Engineer: The target is the YubB ferredoxin-like domain-containing protein from Chryseobacterium.

Target sequence: MANWCNNTLVFVGTPGAIEQITVLFNTIAQMGQQIDFEKLPDFLGGTEDHFFCYISYNHDGMVEYETRWTPNIQAVVRIAKHYNVDFTLGYQEISNCLYGMATYANGILKTICLDPMDFGRF

Starting minibinder: NPPLPPDSPEAKALMKMKLLAVLAAIDDYEKTHPFDPDNKKDMDAVVALAEKKLPPEVRARVSLRLTITMEELN

Analyst: Every structure and binding effect described here is a computational prediction, not a measurement.

Engineer: What does N1S do, at the binder's N-terminus?

Analyst: Predicted binding is about the same, so the starting design remains the incumbent. Neither asparagine nor serine keeps a steady contact with the target, which probably explains why exchanging these polar side chains matters little.

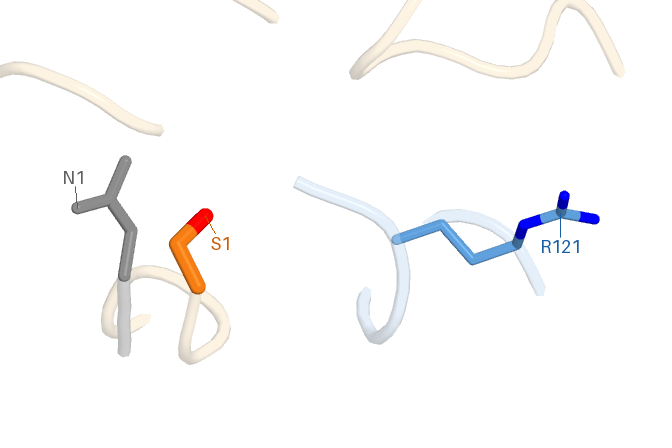
N1S with target R121, showing the old side chain in gray, the new one in orange and the target in blue. Each close-up shows one of several predicted models, with close polar atoms joined by dashes; only those that persist from model to model count as bonds in the text.

Engineer: What about M15F in the first helix, together with L73N in the C-terminal loop?

Analyst: The pair is predicted to weaken binding. In the incumbent, binder M15 rests against target Y99, L114 and F119. Binder L73 nestles against target V77, Y104 and L109, and shares a backbone hydrogen bond with G107. The variant cannot be placed reliably on the target, so its contacts are unknown. A rigid ring may fit less well than flexible methionine, and asparagine may suit a hydrophobic patch poorly, but neither mutation can be blamed alone.

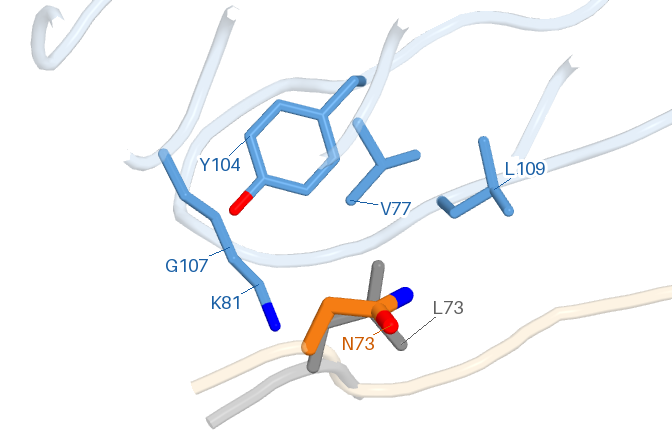
L73N with target V77, K81, Y104, G107 and L109.

Engineer: How does E71Y fare, on the binder's strand?

Analyst: It comes out behind in the prediction. Binder E71 pairs with target L109 through a backbone hydrogen bond, while the tyrosine variant has no dependable bound model. Tyrosine could offer the same backbone bond, so that contact does not explain the loss.

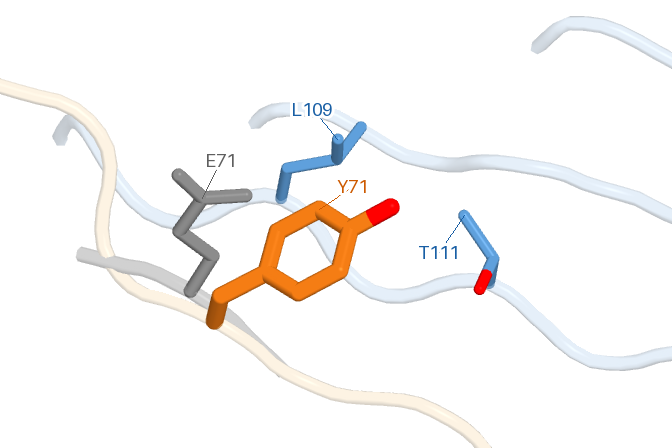
E71Y with target L109 and T111.

Engineer: And T69I, on the same strand?

Analyst: This variant is predicted to bind more weakly. Binder T69 hydrogen-bonds to target T111 both between the backbones and through a side-chain interaction. Isoleucine keeps threonine's branched shape but has no hydroxyl. Losing that polar group is a plausible cause, although the variant's placement is too uncertain to confirm it.

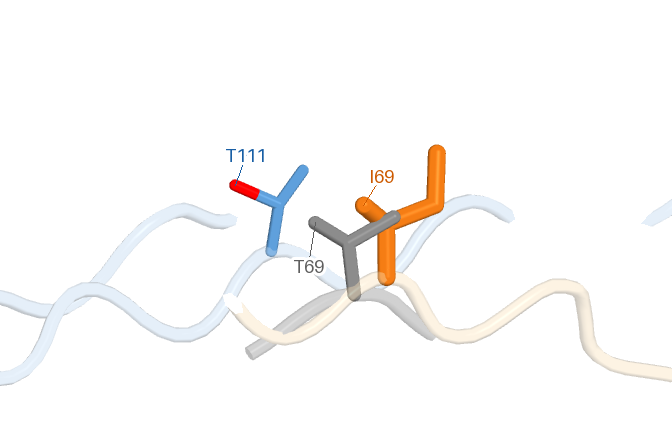
T69I with target T111.

Engineer: What happens with T67L, also on the strand?

Analyst: It is expected to reduce affinity, leaving the starting design as the incumbent. Binder T67 pairs its backbone with target C113, and how the leucine variant would sit is unresolved. Threonine generally favors strands more than leucine does, so the mutation may unsettle the pairing.

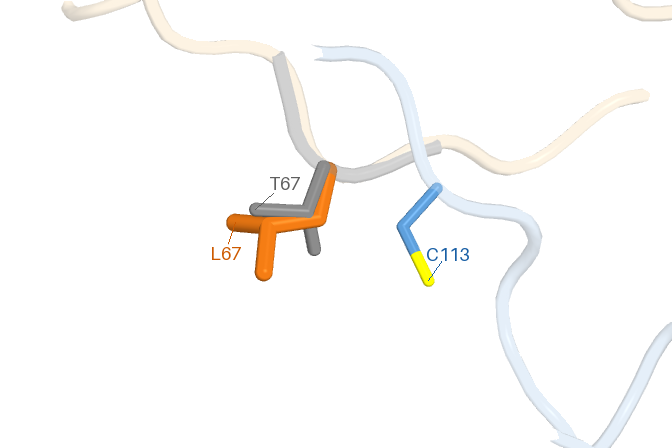
T67L with target C113.

Engineer: Back in the first helix, what does L23D do?

Analyst: It is predicted to strengthen binding, and this variant becomes the incumbent. Binder L23 lies against target M101, T103 and I112. Aspartate still touches M101 and I112 and adds a salt bridge to target K110. Elsewhere, binder E30 loses its own bridge to that lysine, binder L20 leaves target M101, and binder L4 meets target F122. Position 23 seems to lie where a hydrophobic surface borders a positive charge, which an acidic side chain can use.

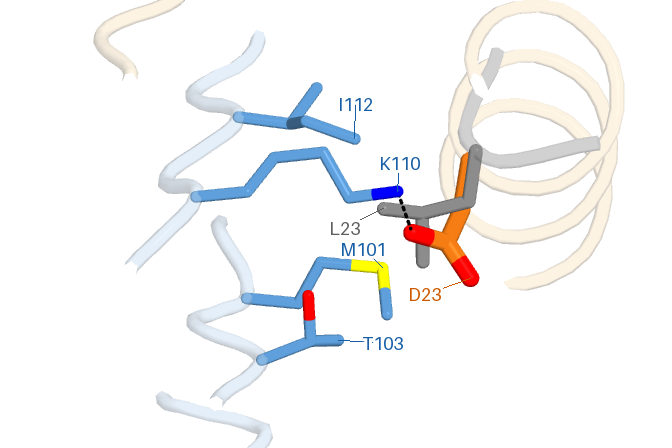
L23D with target M101, T103, K110 and I112.

Engineer: With D23 in place, how about K18Q in that helix?

Analyst: The variant comes out ahead in the prediction, so Q18 is carried forward too. Both lysine and glutamine lean on target L114. Binder L66 gains contact with target C113, while binder R65 comes near the similarly charged target R121. A neutral side chain may be easier to accommodate beside a leucine, but the contacts give no clear explanation.

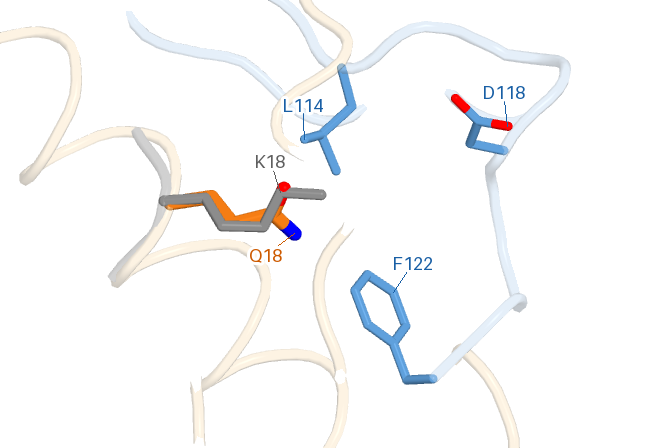
K18Q with target L114, D118 and F122.

Engineer: What comes of combining R65N, in the loop before the strand, with E71A?

Analyst: Together they are expected to reduce affinity, and neither is kept. In the incumbent, binder R65 forms a salt bridge with target D118. Asparagine offers a hydrogen bond instead, keeps the backbone bond to target D115 and removes the positive charge near target R121. Binder A71 still pairs with target L109. However, binder D23 and L66 both lose touch with target I112, and binder S63 loses its hydrogen bond to target D118. The lost bridge and looser packing may contribute, but the two mutations' effects cannot be separated.

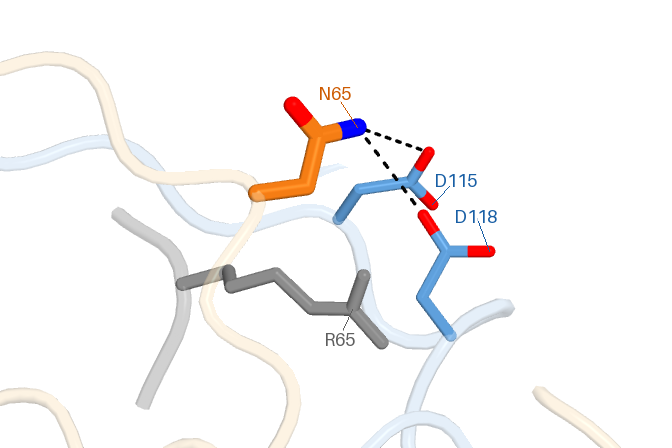
R65N with target D115 and D118.

Engineer: What about A11L, in the first helix?

Analyst: The variant is predicted to bind more weakly. Binder A11 only grazes target F122, whereas leucine presses against both F119 and F122. Meanwhile, binder S63 loses its hydrogen bond to target D118, and binder L66 comes off target I112. The extra bulk may gain local contact at the expense of the neighboring fit, so alanine stays.

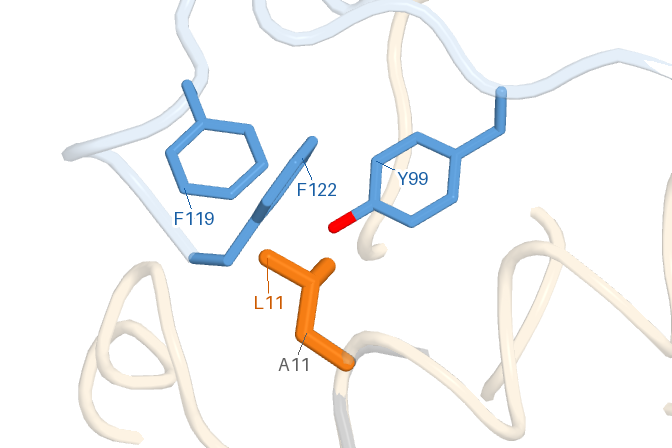
A11L with target Y99, F119 and F122.

Engineer: And D7L, in the N-terminal loop?

Analyst: It falls behind the incumbent in the prediction. Binder D7 just brushes target I94, while leucine settles against I94 and Y99. At the same time, binder L4 loses both its backbone hydrogen bond and its packing with target F122, and binder L19 loses target Y99. The new hydrophobic contact may draw the loop out of a more useful position.

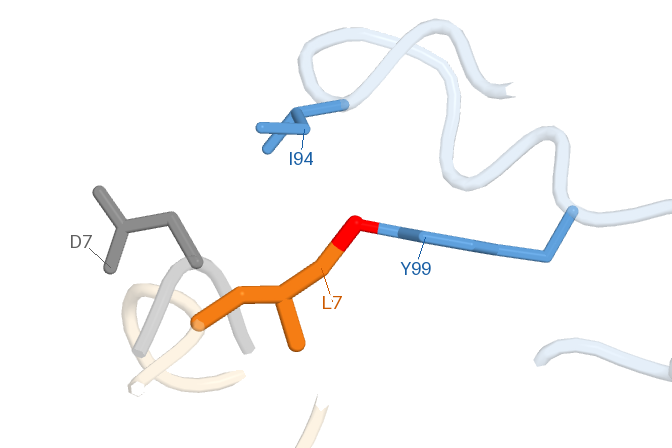
D7L with target I94 and Y99.

Engineer: How do K16D and V22A fare together, both in the first helix?

Analyst: They are expected to enhance affinity, and both join the incumbent. Binder K16 hardly reaches target Y99, but aspartate sits against it and forms a hydrogen bond, a natural pairing for a carboxylate and a tyrosine hydroxyl. Binder A22 keeps valine's contact with target I112. Target C113 now touches binder L19 instead of L66. The new bond may help, and the smaller alanine may let the helix settle, but this variant isolates neither effect.

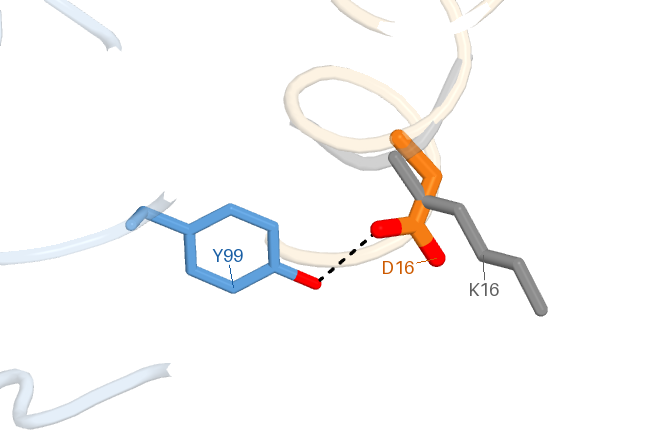
K16D with target Y99.

Engineer: What does L19S do, between those two positions?

Analyst: It is predicted to weaken binding greatly. Binder L19 spans target Y99, G100, M101, I112, C113 and L114, and serine retains only M101. Binder K12 and D16 also lose their packing against target Y99, and K12 loses its hydrogen bond to target Q92. Leucine appears to anchor the helix on this hydrophobic surface, which a small polar side chain cannot cover.

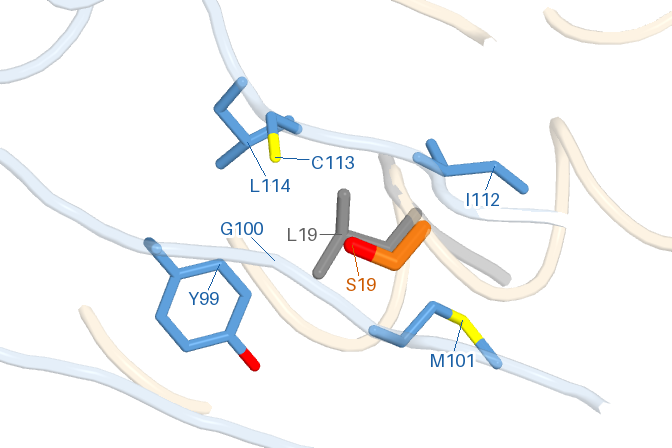
L19S with target Y99, G100, M101, I112, C113 and L114.

Engineer: On the strand again, what about E71I?

Analyst: That variant comes out far behind in the prediction. It has no trustworthy bound arrangement, so the fate of the backbone bond from binder E71 to target L109 is unknown. Isoleucine and tyrosine both generally suit strands, which makes strand preference an unlikely reason. Every replacement so far removes a negative charge, and that may matter, though no modelled contact shows why.

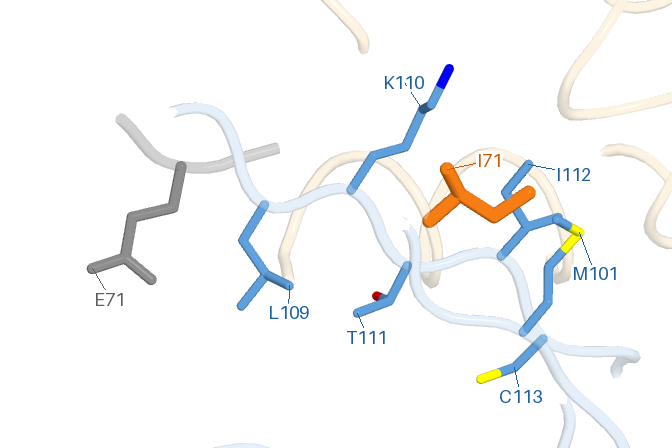
E71I laid onto the earlier design's pose, with target M101, L109, K110, T111, I112 and C113.

Engineer: What happens when D23L is paired with I26N in the first helix?

Analyst: The variant is predicted to bind far more weakly. Binder L23 keeps contact with target M101 and I112 but cannot form the salt bridge to K110, which binder E30 takes up again. Binder I26 lies against target K110 and I112, whereas asparagine only hydrogen-bonds to K110. Binder A22 also loses target I112, and binder L19 loses target M101. The earlier L23D result suggests that the reversal costs something, and thinner hydrophobic cover may add to it, but their shares are unknown.

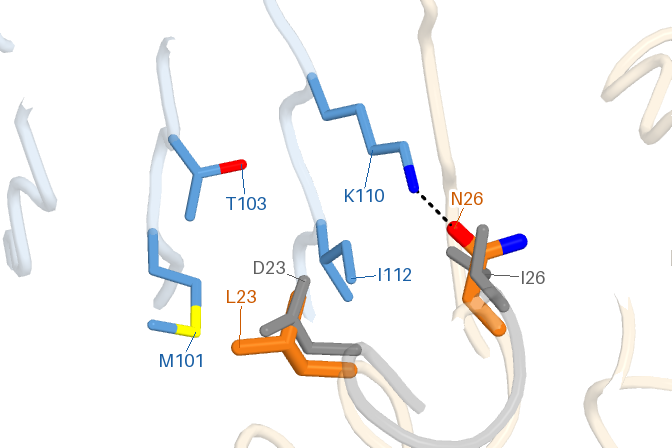
D23L and I26N with target M101, T103, K110 and I112.

Engineer: And D16K in the helix with T69S on the strand?

Analyst: This combination is predicted to weaken binding. Binder K16 makes no lasting target contact, giving up aspartate's hydrogen bond and packing with target Y99. Binder K12 also loses its bond to target Q92 and its packing against Y99. Binder S69 preserves threonine's hydrogen bonding to target T111. The contacts therefore point toward position 16, though a cost from serine cannot be excluded.

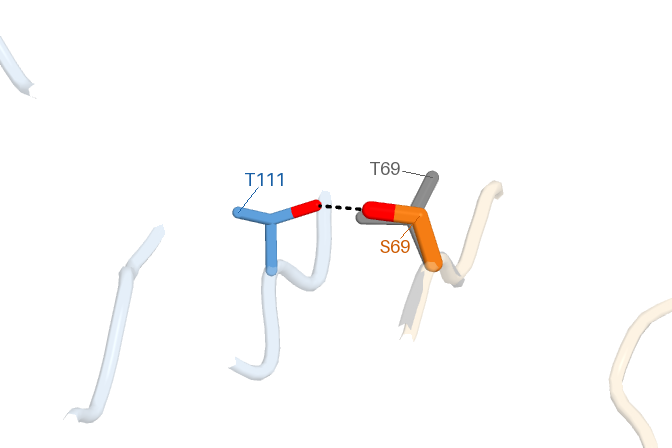
T69S with target T111.

Engineer: How does R65K compare, in the loop before the strand?

Analyst: Expected affinity is essentially unchanged, so the incumbent stays. Like arginine, lysine bonds to the backbone of target D115 and rests against D115 and D118. The close approach to positively charged target R121 disappears, as does the hydrogen bond from binder N74 to target K81, while binder K12 gains contact with target I94. Either long, basic side chain seems acceptable here.

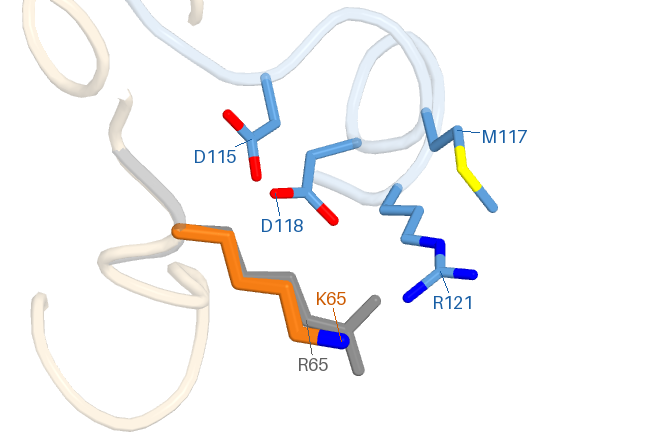
R65K with target D115, M117, D118 and R121.

Engineer: Which design is best overall?

Analyst: It is the incumbent carrying K16D, K18Q, V22A and L23D. It is predicted to bind far more tightly than the start, and its interface is modelled with confidence.

Final sequence: NPPLPPDSPEAKALMDMQLLAADAAIDDYEKTHPFDPDNKKDMDAVVALAEKKLPPEVRARVSLRLTITMEELN

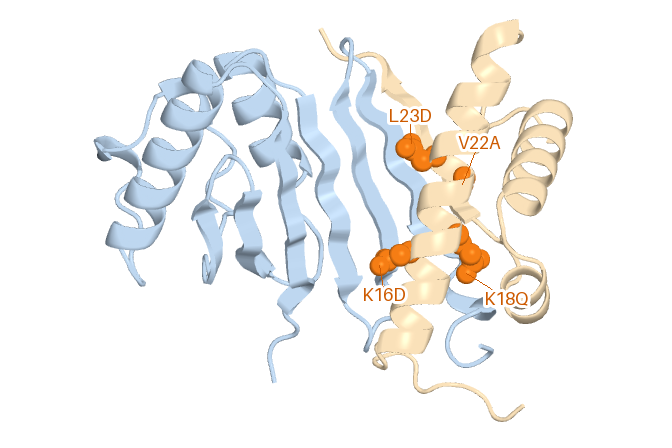
The whole final complex, with the target in pale blue, the binder in pale orange and the side chains that differ from the start as orange spheres.

Engineer: What does this target want from a binder?

Analyst: The predictions favor a helix covering the hydrophobic surface around target Y99, M101, I112 and L114, beside a strand that pairs with the backbone of target L109, T111 and C113. Binder L19 has the clearest support as a hydrophobic anchor. Binder M15, I26 and L73 also supply nonpolar packing, though each is changed only alongside another mutation.

Around that core, the predictions favor aspartate at binder position 23, facing target K110, and glutamine over lysine at binder position 18. Binder D16, facing target Y99, is favored in combination with a small A22. On the binder's strand they favor keeping T67, T69 and E71, with arginine or lysine at position 65 just before it.

They argue against small polar residues in the hydrophobic core, and against hydrophobic replacements at those strand positions, even where the visible contact uses only the backbone. They also disfavor leucine at binder positions 7 and 11, where added local packing comes with lost contacts elsewhere and weaker predicted binding.